The target is a DUF2584 domain-containing protein, and the binder is a 79-residue minibinder.

Target sequence: MGMPVEFNTMIVTKGKETRIEENVFELMKDGYRIYPLNIPLEVRKTKDGEKTGTAHVEKLELTDNVTKVTYRLVSLHSTN

Starting binder sequence: SNDDELYELLFFFKAKKSEKFIKKIFKVIKKKLKNEGAVDDKEKIVVKDEKQQKLLLRVIVDFIKKNDKDAKKYFRLAQ

Structure prediction before any mutation:
């Protein structure tokens, strides 16, 4: 028997994020995923890639086996 | 303390994932969160504050305890 919910401590964007405000983004993820709210989380483009920034998740919306993550980017970590 | 419990649950549960079980628990979560006003008019679960997150985690933990025979072993670290 496996765990029923995916818990994520890292925001993996894969370039699919959409900017909705200067430093606020939306990201659609397949499945139901729980990110801790309002604490620093790493942002990466790919799961095994370099850290690209730090963000706070401000809202999760879960329906139809999809999670929309609204996050506020608080710092950038350039590897380029 | 509540933030610490969230972090412990996230690390503890990270290794086990099941989409089938997620669908089953989602119905329970939606019903409980709807009673707390955390389900919008499009039937989406919306989590935007600590109270709603704690409720979501509590429902998940309770469901796991009822449906996973080894659940007590996994939650000992959160106490």
């Amino acid at each position: 028997m496996g765990m029923p919910v995916e818990f994520n401590t890292m925001i993996v964007t894969k370039g699919k994020e959409t900017r909705i405000e200067e430093n606020v983004f939306e990201l659609m993820k397949d499945g139901y995923r729980i990110y801790p709210l309002n604490i620093p989380l790493e942002v990466r483009k790919t799961k095994d890639g370099e850290k690209t920034g730090t963000a706070h998740v401000e809202k999760l919306e879960l329906t139809d086996n999809v999670t929309k993550v609204t996050y506020r980017l608080v710092s950038l970590h350039s590897t380029n | 303390s509540n933030d610490d419990e969230l972090y412990e649950l996230l690390f503890f549960f990270k290794a086990k994932k099941s989409e089938k079980f997620i669908k089953k628990i989602f119905k329970v979560i939606k019903k409980k969160l709807k009673n707390e006003g955390a389900v919008d008019d499009k039937e989406k679960i919306v989590v935007k504050d600590e109270k709603q997150q704690k409720l979501l985690l509590r429902v998940i933990v309770d469901f796991i305890k009822k449906n996973d025979k080894d659940a007590k072993k996994y939650f000992r670290l959160a106490q």

The site includes two stretches of target strand, M3 to N8 and E58 to T63, along with a largely hydrophobic patch from target Y32 to L37. Nothing here is measured: every structure and every effect on binding is a model's prediction. Each variant is compared with the parent sequence, meaning the best design so far.

## K23L

Binder K23, in helix 2, has no steady contact with the target. What's the binding verdict on K23L? Indifferent: no real change is predicted, and the parent sequence stays. Leucine makes no lasting contact either, which probably explains the tolerance.

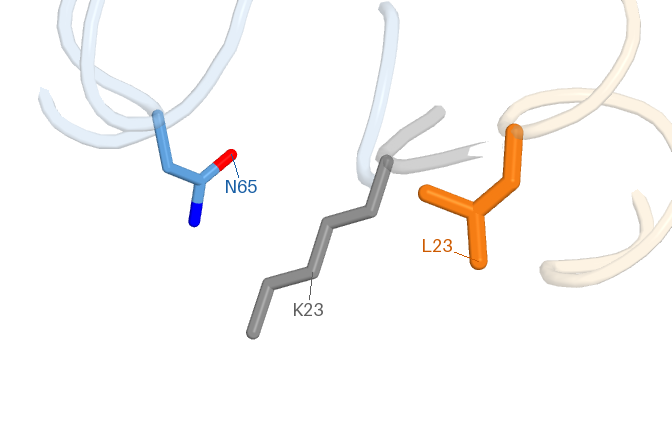
K23L near target N65, with the old side chain gray, the new one orange and the target residue blue. Throughout, dashed lines are the polar contacts of just the one model drawn; the discussion ignores those that don't recur across predictions.

## I64F

Binder I64, in helix 3, also lacks a steady target contact. Is I64F an upgrade over the parent sequence? Yes, a large predicted upgrade, and it is carried forward.

The phenylalanine rests against target V5, and the pose shifts. Binder L6 now meets target F7, while binder F13 gains packing and a backbone hydrogen bond with target E6. The ring probably spans a hydrophobic gap that isoleucine cannot.

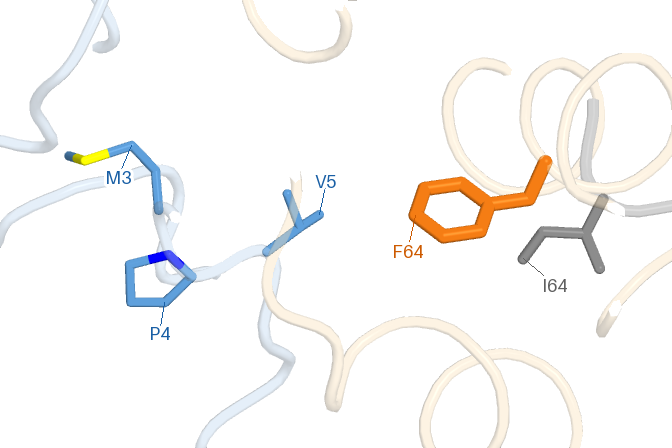
I64F with target M3, P4 and V5.

## F12G

Binder F12, in a loop, only grazes target V5. Does binding survive F12G intact? Yes, and it is predicted to improve, so this variant becomes the parent sequence.

Glycine merely brushes target F7, but other contacts rearrange. Binder Y7 replaces L6 against target F7, and binder K14 settles against target E6, near the like-charged target K47. Binder F13 loses its backbone bond to target E6. A more flexible loop may let the neighboring residues seat better.

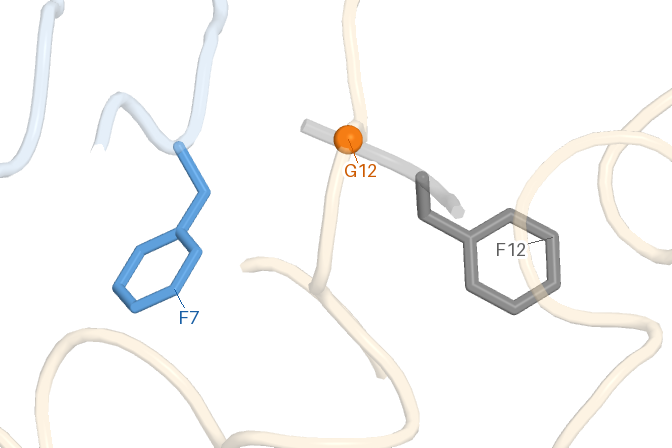
F12G with target F7, the old binder laid onto the new pose.

## A15W

Binder A15, in strand 1, forms a backbone hydrogen bond with target V5. Is binding lower or higher after A15W? Much lower, by prediction, so alanine stays.

Tryptophan keeps the bond and reaches target F7, and binder F11 and V47 gain contacts. However, binder Y7 leaves target F7, and binder F13 stops packing against target V5 and E6. The bulky ring seems to displace more useful interactions than it adds.

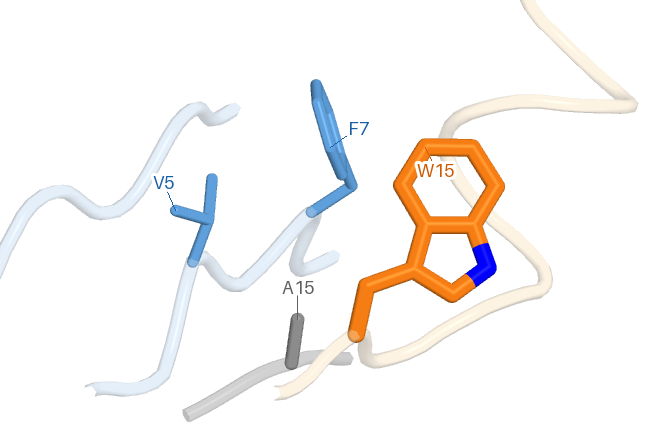
A15W with target V5 and F7.

## K14Y+I45S+Q53V

Binder K14 lies against target E6, and binder I45 has both packing and a backbone bond with target L62. Binder Q53 hydrogen-bonds to the backbone of target Y35 and L37. What's the verdict on K14Y+I45S+Q53V? Unfavorable: far weaker predicted binding, and the variant is dropped.

The binder cannot be placed reliably. Serine gives up hydrophobic surface and valine cannot make glutamine's side-chain hydrogen bonds, but no single substitution can be blamed.

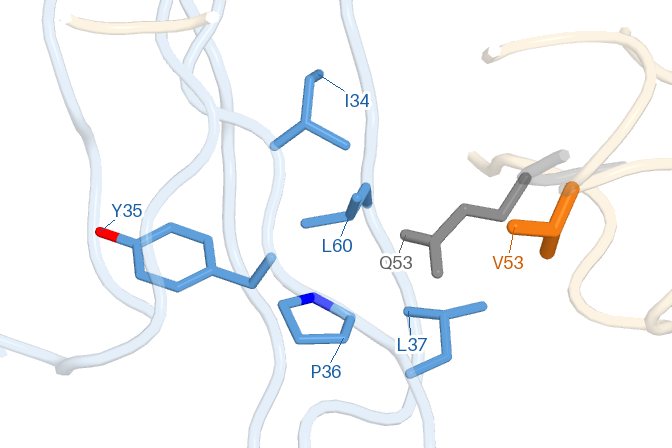
Q53V with target I34 to L37 and L60, the variant laid onto the parent's pose.

## K17L+E19D+L57Y

Binder K17 pairs its backbone with target M3, binder E19 skims target N65, and binder L57 sits against target F7 and I34. Is K17L+E19D+L57Y an upgrade? No, it is a steep predicted downgrade and is set aside.

No dependable pose emerges. Tyrosine might crowd a hydrophobic spot suited to leucine, though the other substitutions could also contribute.

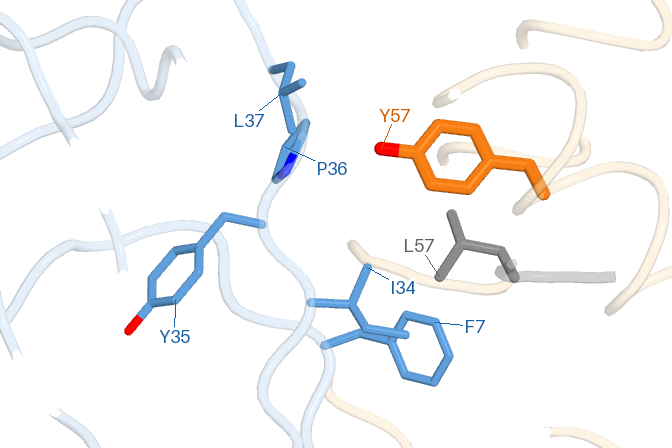
L57Y with target F7 and I34 to L37.

## I25L+K44R+D49E

Binder I25 touches target Y32, and binder D49 grazes target L37. Binder K44 forms a salt bridge with target E61 and leans on target T63. Does binding survive I25L+K44R+D49E intact? Yes, and the prediction improves, so all three join the parent sequence.

Binder L25 now meets target V5, R44 keeps the salt bridge, and E49 remains peripheral. Binder E19 also gains packing with target M3. These conservative substitutions plausibly refine the fit while preserving charge and hydrophobicity, but their separate effects are unknown.

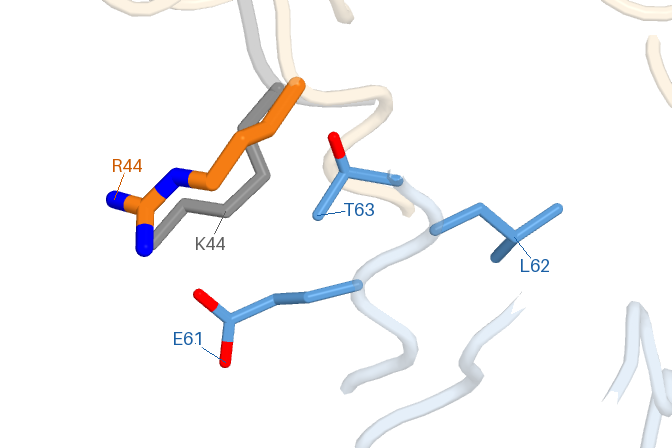
K44R with target E61, L62 and T63.

## F13N

Binder F13, in the loop before strand 1, covers target V5, E6 and F7 and shares a backbone bond with the last. Is binding lower or higher after F13N? Far lower in the model, so phenylalanine stays.

Asparagine keeps only the backbone bond. The pose shifts, and binder Y7 and L25 lose their packing against the target. A small polar amide apparently cannot replace the ring's broad nonpolar face.

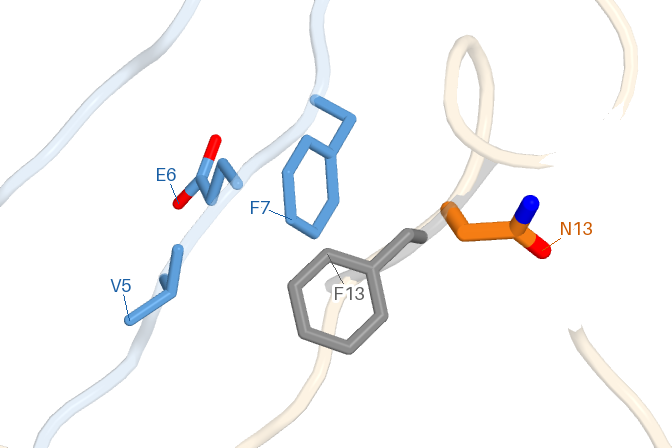
F13N with target V5, E6 and F7.

## F11H+K17L+L56D

Binder F11 lightly brushes target F7 and T9, binder K17 bonds to the backbone of target M3, and binder L56 rests on target I34. What's the verdict on F11H+K17L+L56D? Unfavorable: binding is predicted to be much weaker, and none is kept.

The pose becomes uncertain. Placing a charged aspartate against a hydrophobic residue is a likely cost, although it is not tested alone.

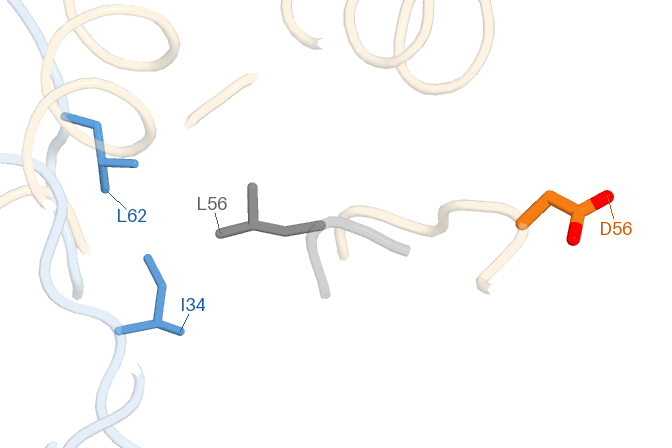
L56D with target I34 and L62, the variant laid onto the parent's pose.

## I45K

Binder I45, in strand 2, engages target L62 through both backbone and side chain. Is I45K an upgrade? No, it is a large predicted downgrade, and isoleucine stays.

The model finds no trustworthy placement. Lysine could in principle make the same backbone bond, so the likely problem is a flexible, charged side chain where a compact hydrophobic one fits.

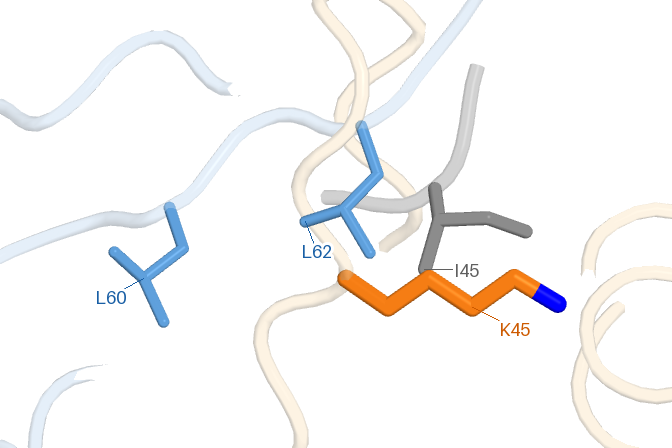
I45K with target L60 and L62, the variant laid onto the parent's pose.

## V46K

Binder V46, next along the strand, lies against target K59 and E61. Does binding survive V46K intact? No, it is predicted to weaken, so valine stays.

Lysine touches target E61 but loses target K59, and binder R44 loses its salt bridge. New contacts from binder Q53 and L56 do not compensate. The added charge may be repelled by target K59 and disturb the neighboring ion pair.

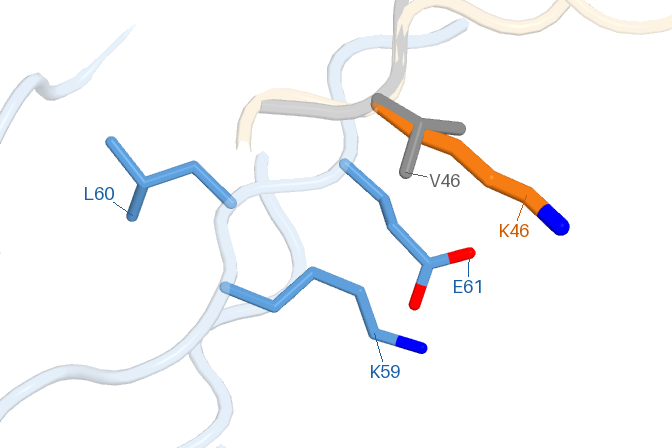
V46K with target K59, L60 and E61.

## K16W+V46W+I60M

Binder K16 contacts target G2 and M3, binder V46 spans target K59 and E61, and binder I60 meets target I34. Is binding lower or higher after K16W+V46W+I60M? Much lower, as computed, and the parent sequence stands.

With no reliable pose, contacts cannot explain the result. A tryptophan on each strand might obstruct pairing with the target, but methionine may share the blame.

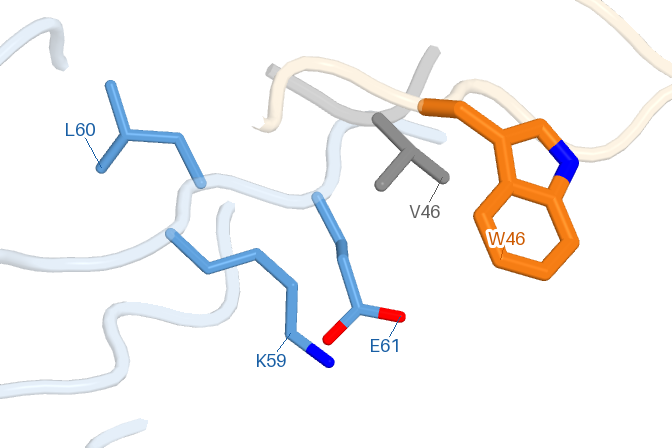
V46W with target K59, L60 and E61, the variant laid onto the parent's pose.

## F64P

Binder F64 reaches from helix 3 to target V5. What's the verdict on F64P? Unfavorable: far weaker predicted binding, so phenylalanine remains.

The binder's position is left unresolved. Proline removes the aromatic ring and lacks the backbone amide hydrogen a helix uses, so it probably harms both contact and fold.

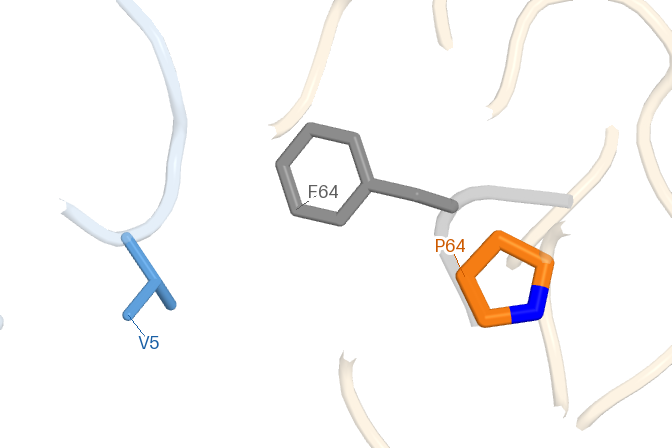
F64P with target V5.

## I45F

Binder I45 nestles against target L62 and pairs with its backbone. Is I45F an upgrade? No, it is a large predicted downgrade and is not kept.

The backbone bond persists, but the side-chain packing goes. Binder L56 moves from target I34 to L62, binder L25 moves from target V5 to Y32, and binder E19 leaves target M3. Together with I45K, this suggests the position needs a particular shape as well as hydrophobicity.

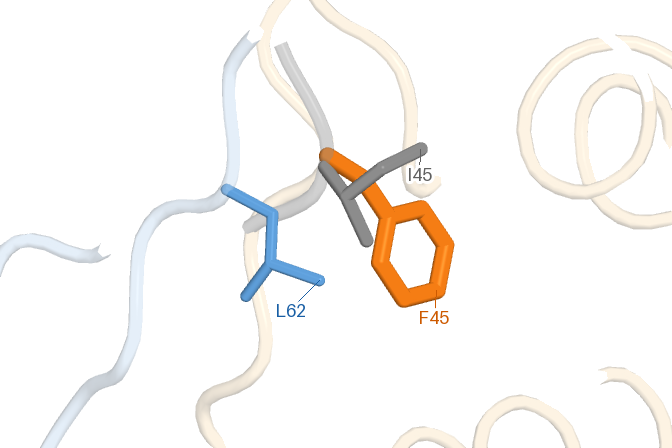
I45F with target L62.

## F13V+K14R+Q53I

Binder F13 covers target V5 to F7, binder K14 touches target E6, and binder Q53 bonds to the backbone of target Y35 and L37. Does binding survive F13V+K14R+Q53I intact? No, it weakens sharply in the model, and the variant is dropped.

Arginine reproduces lysine's contacts, but valine keeps only its backbone bond, and isoleucine only packing with target L37. Lost aromatic coverage and lost hydrogen bonds are both plausible causes.

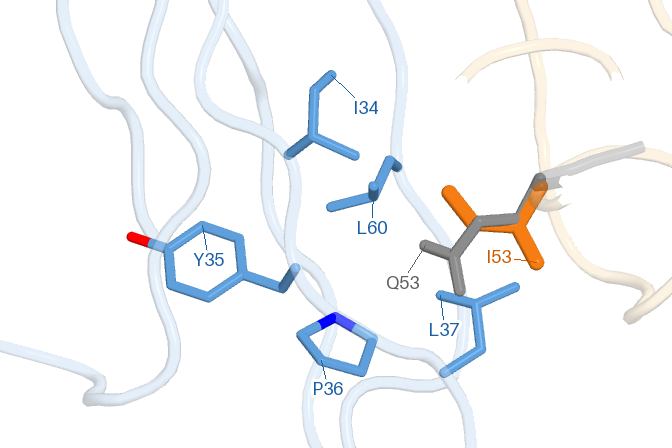
Q53I with target I34 to L37 and L60.

## F13I

The ring of binder F13 lies across target V5, E6 and F7. Is binding lower or higher after F13I? Far lower, by prediction, and the parent sequence is unchanged.

Isoleucine retains the backbone bond but packs only against target E6. Every replacement tried here keeps that bond and loses packing, which points to the ring's breadth as the important feature.

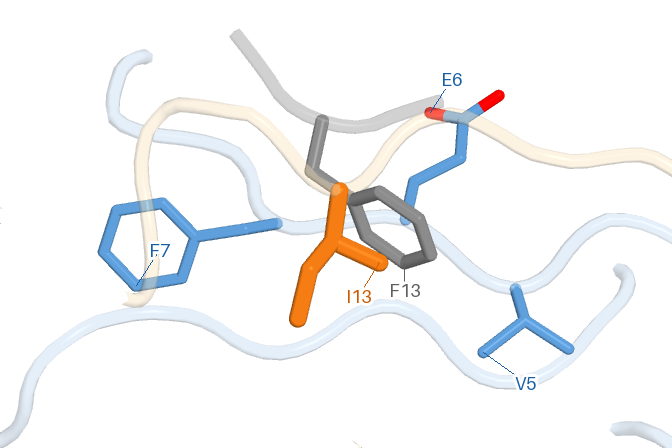
F13I with target V5, E6 and F7.

## F26S

Binder F26, in helix 2, contacts target Y32, L62 and T63. What's the verdict on F26S? Indifferent: predicted binding is about the same, and the parent sequence stays.

Serine hydrogen-bonds to target Y32, and binder Q53 gains contact with target I34, while binder E19 loses its packing and R44 its salt bridge. The gains may offset the losses, though the contacts do not fully explain the tolerance.

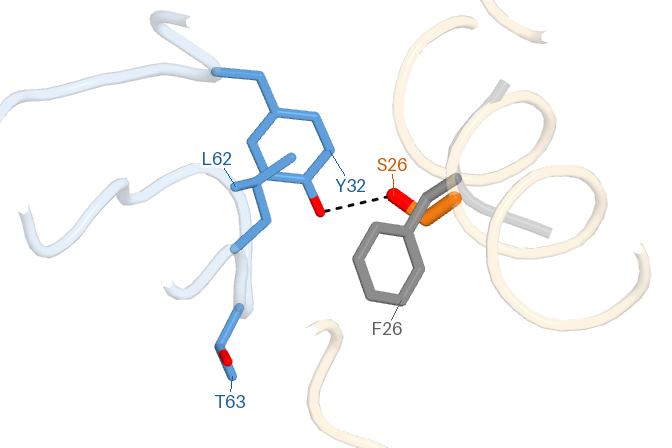
F26S with target Y32, L62 and T63.

## K16W+V47E+K48D

Binder K16 touches target G2 and M3, binder V47 pairs its backbone with target L60, and binder K48 lies along target K59. Is K16W+V47E+K48D an upgrade? No, it is a severe predicted downgrade and is discarded.

No convincing pose is found. Glutamate favors strands less than valine does and might loosen the pairing. K16W, present in another poor variant, is also a suspect, but neither is tested alone.

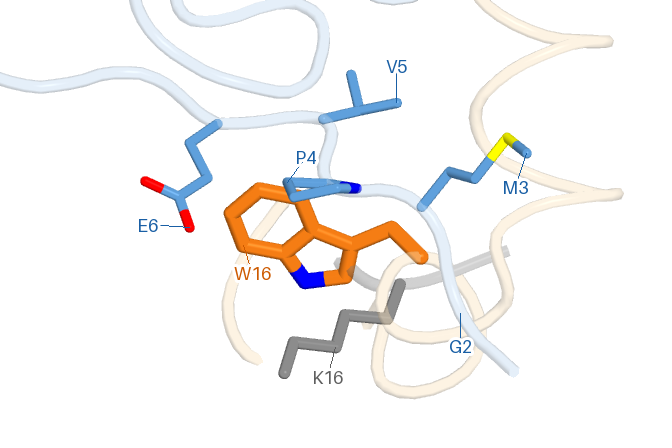
K16W with target G2 to E6, the variant laid onto the parent's pose.

## What the predictions favor

The overall best design carries F12G+I25L+K44R+D49E+I64F. It is predicted to bind far better than the start, and its interface is modelled with confidence.

Final binder sequence: SNDDELYELLFGFKAKKSEKFIKKLFKVIKKKLKNEGAVDDKERIVVKEEKQQKLLLRVIVDFFKKNDKDAKKYFRLAQ

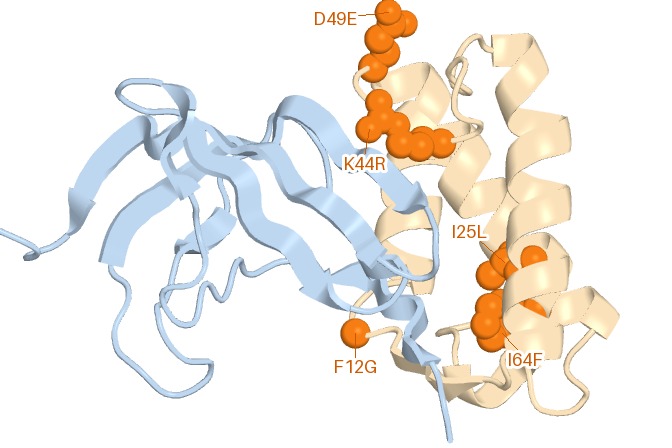
The whole final complex, with the target pale blue, the binder pale orange and side chains that differ from the start as orange spheres.

The predictions favor a binder that pairs with both target strands: binder F13, A15 and K17 bond to the backbone of target F7, V5 and M3, and binder I45 and V47 to that of target L62 and L60. Side chains matter even where those bonds persist. Single substitutions support phenylalanine at binder positions 13 and 64 around target V5, glycine at 12, a small residue at 15, and compact, branched hydrophobic residues at 45 and 46.

Less direct evidence, from contacts and combined substitutions, favors nonpolar residues at binder positions 56, 57 and 60 around target I34, a hydrogen-bonding glutamine at 53, and a positive charge at 44 facing target E61. Binder positions 23 and 26 each tolerate the one substitution tried. The predictions argue against lysine at 45 or 46, bulky rings at 15 or 45, smaller side chains at 13, and proline at 64.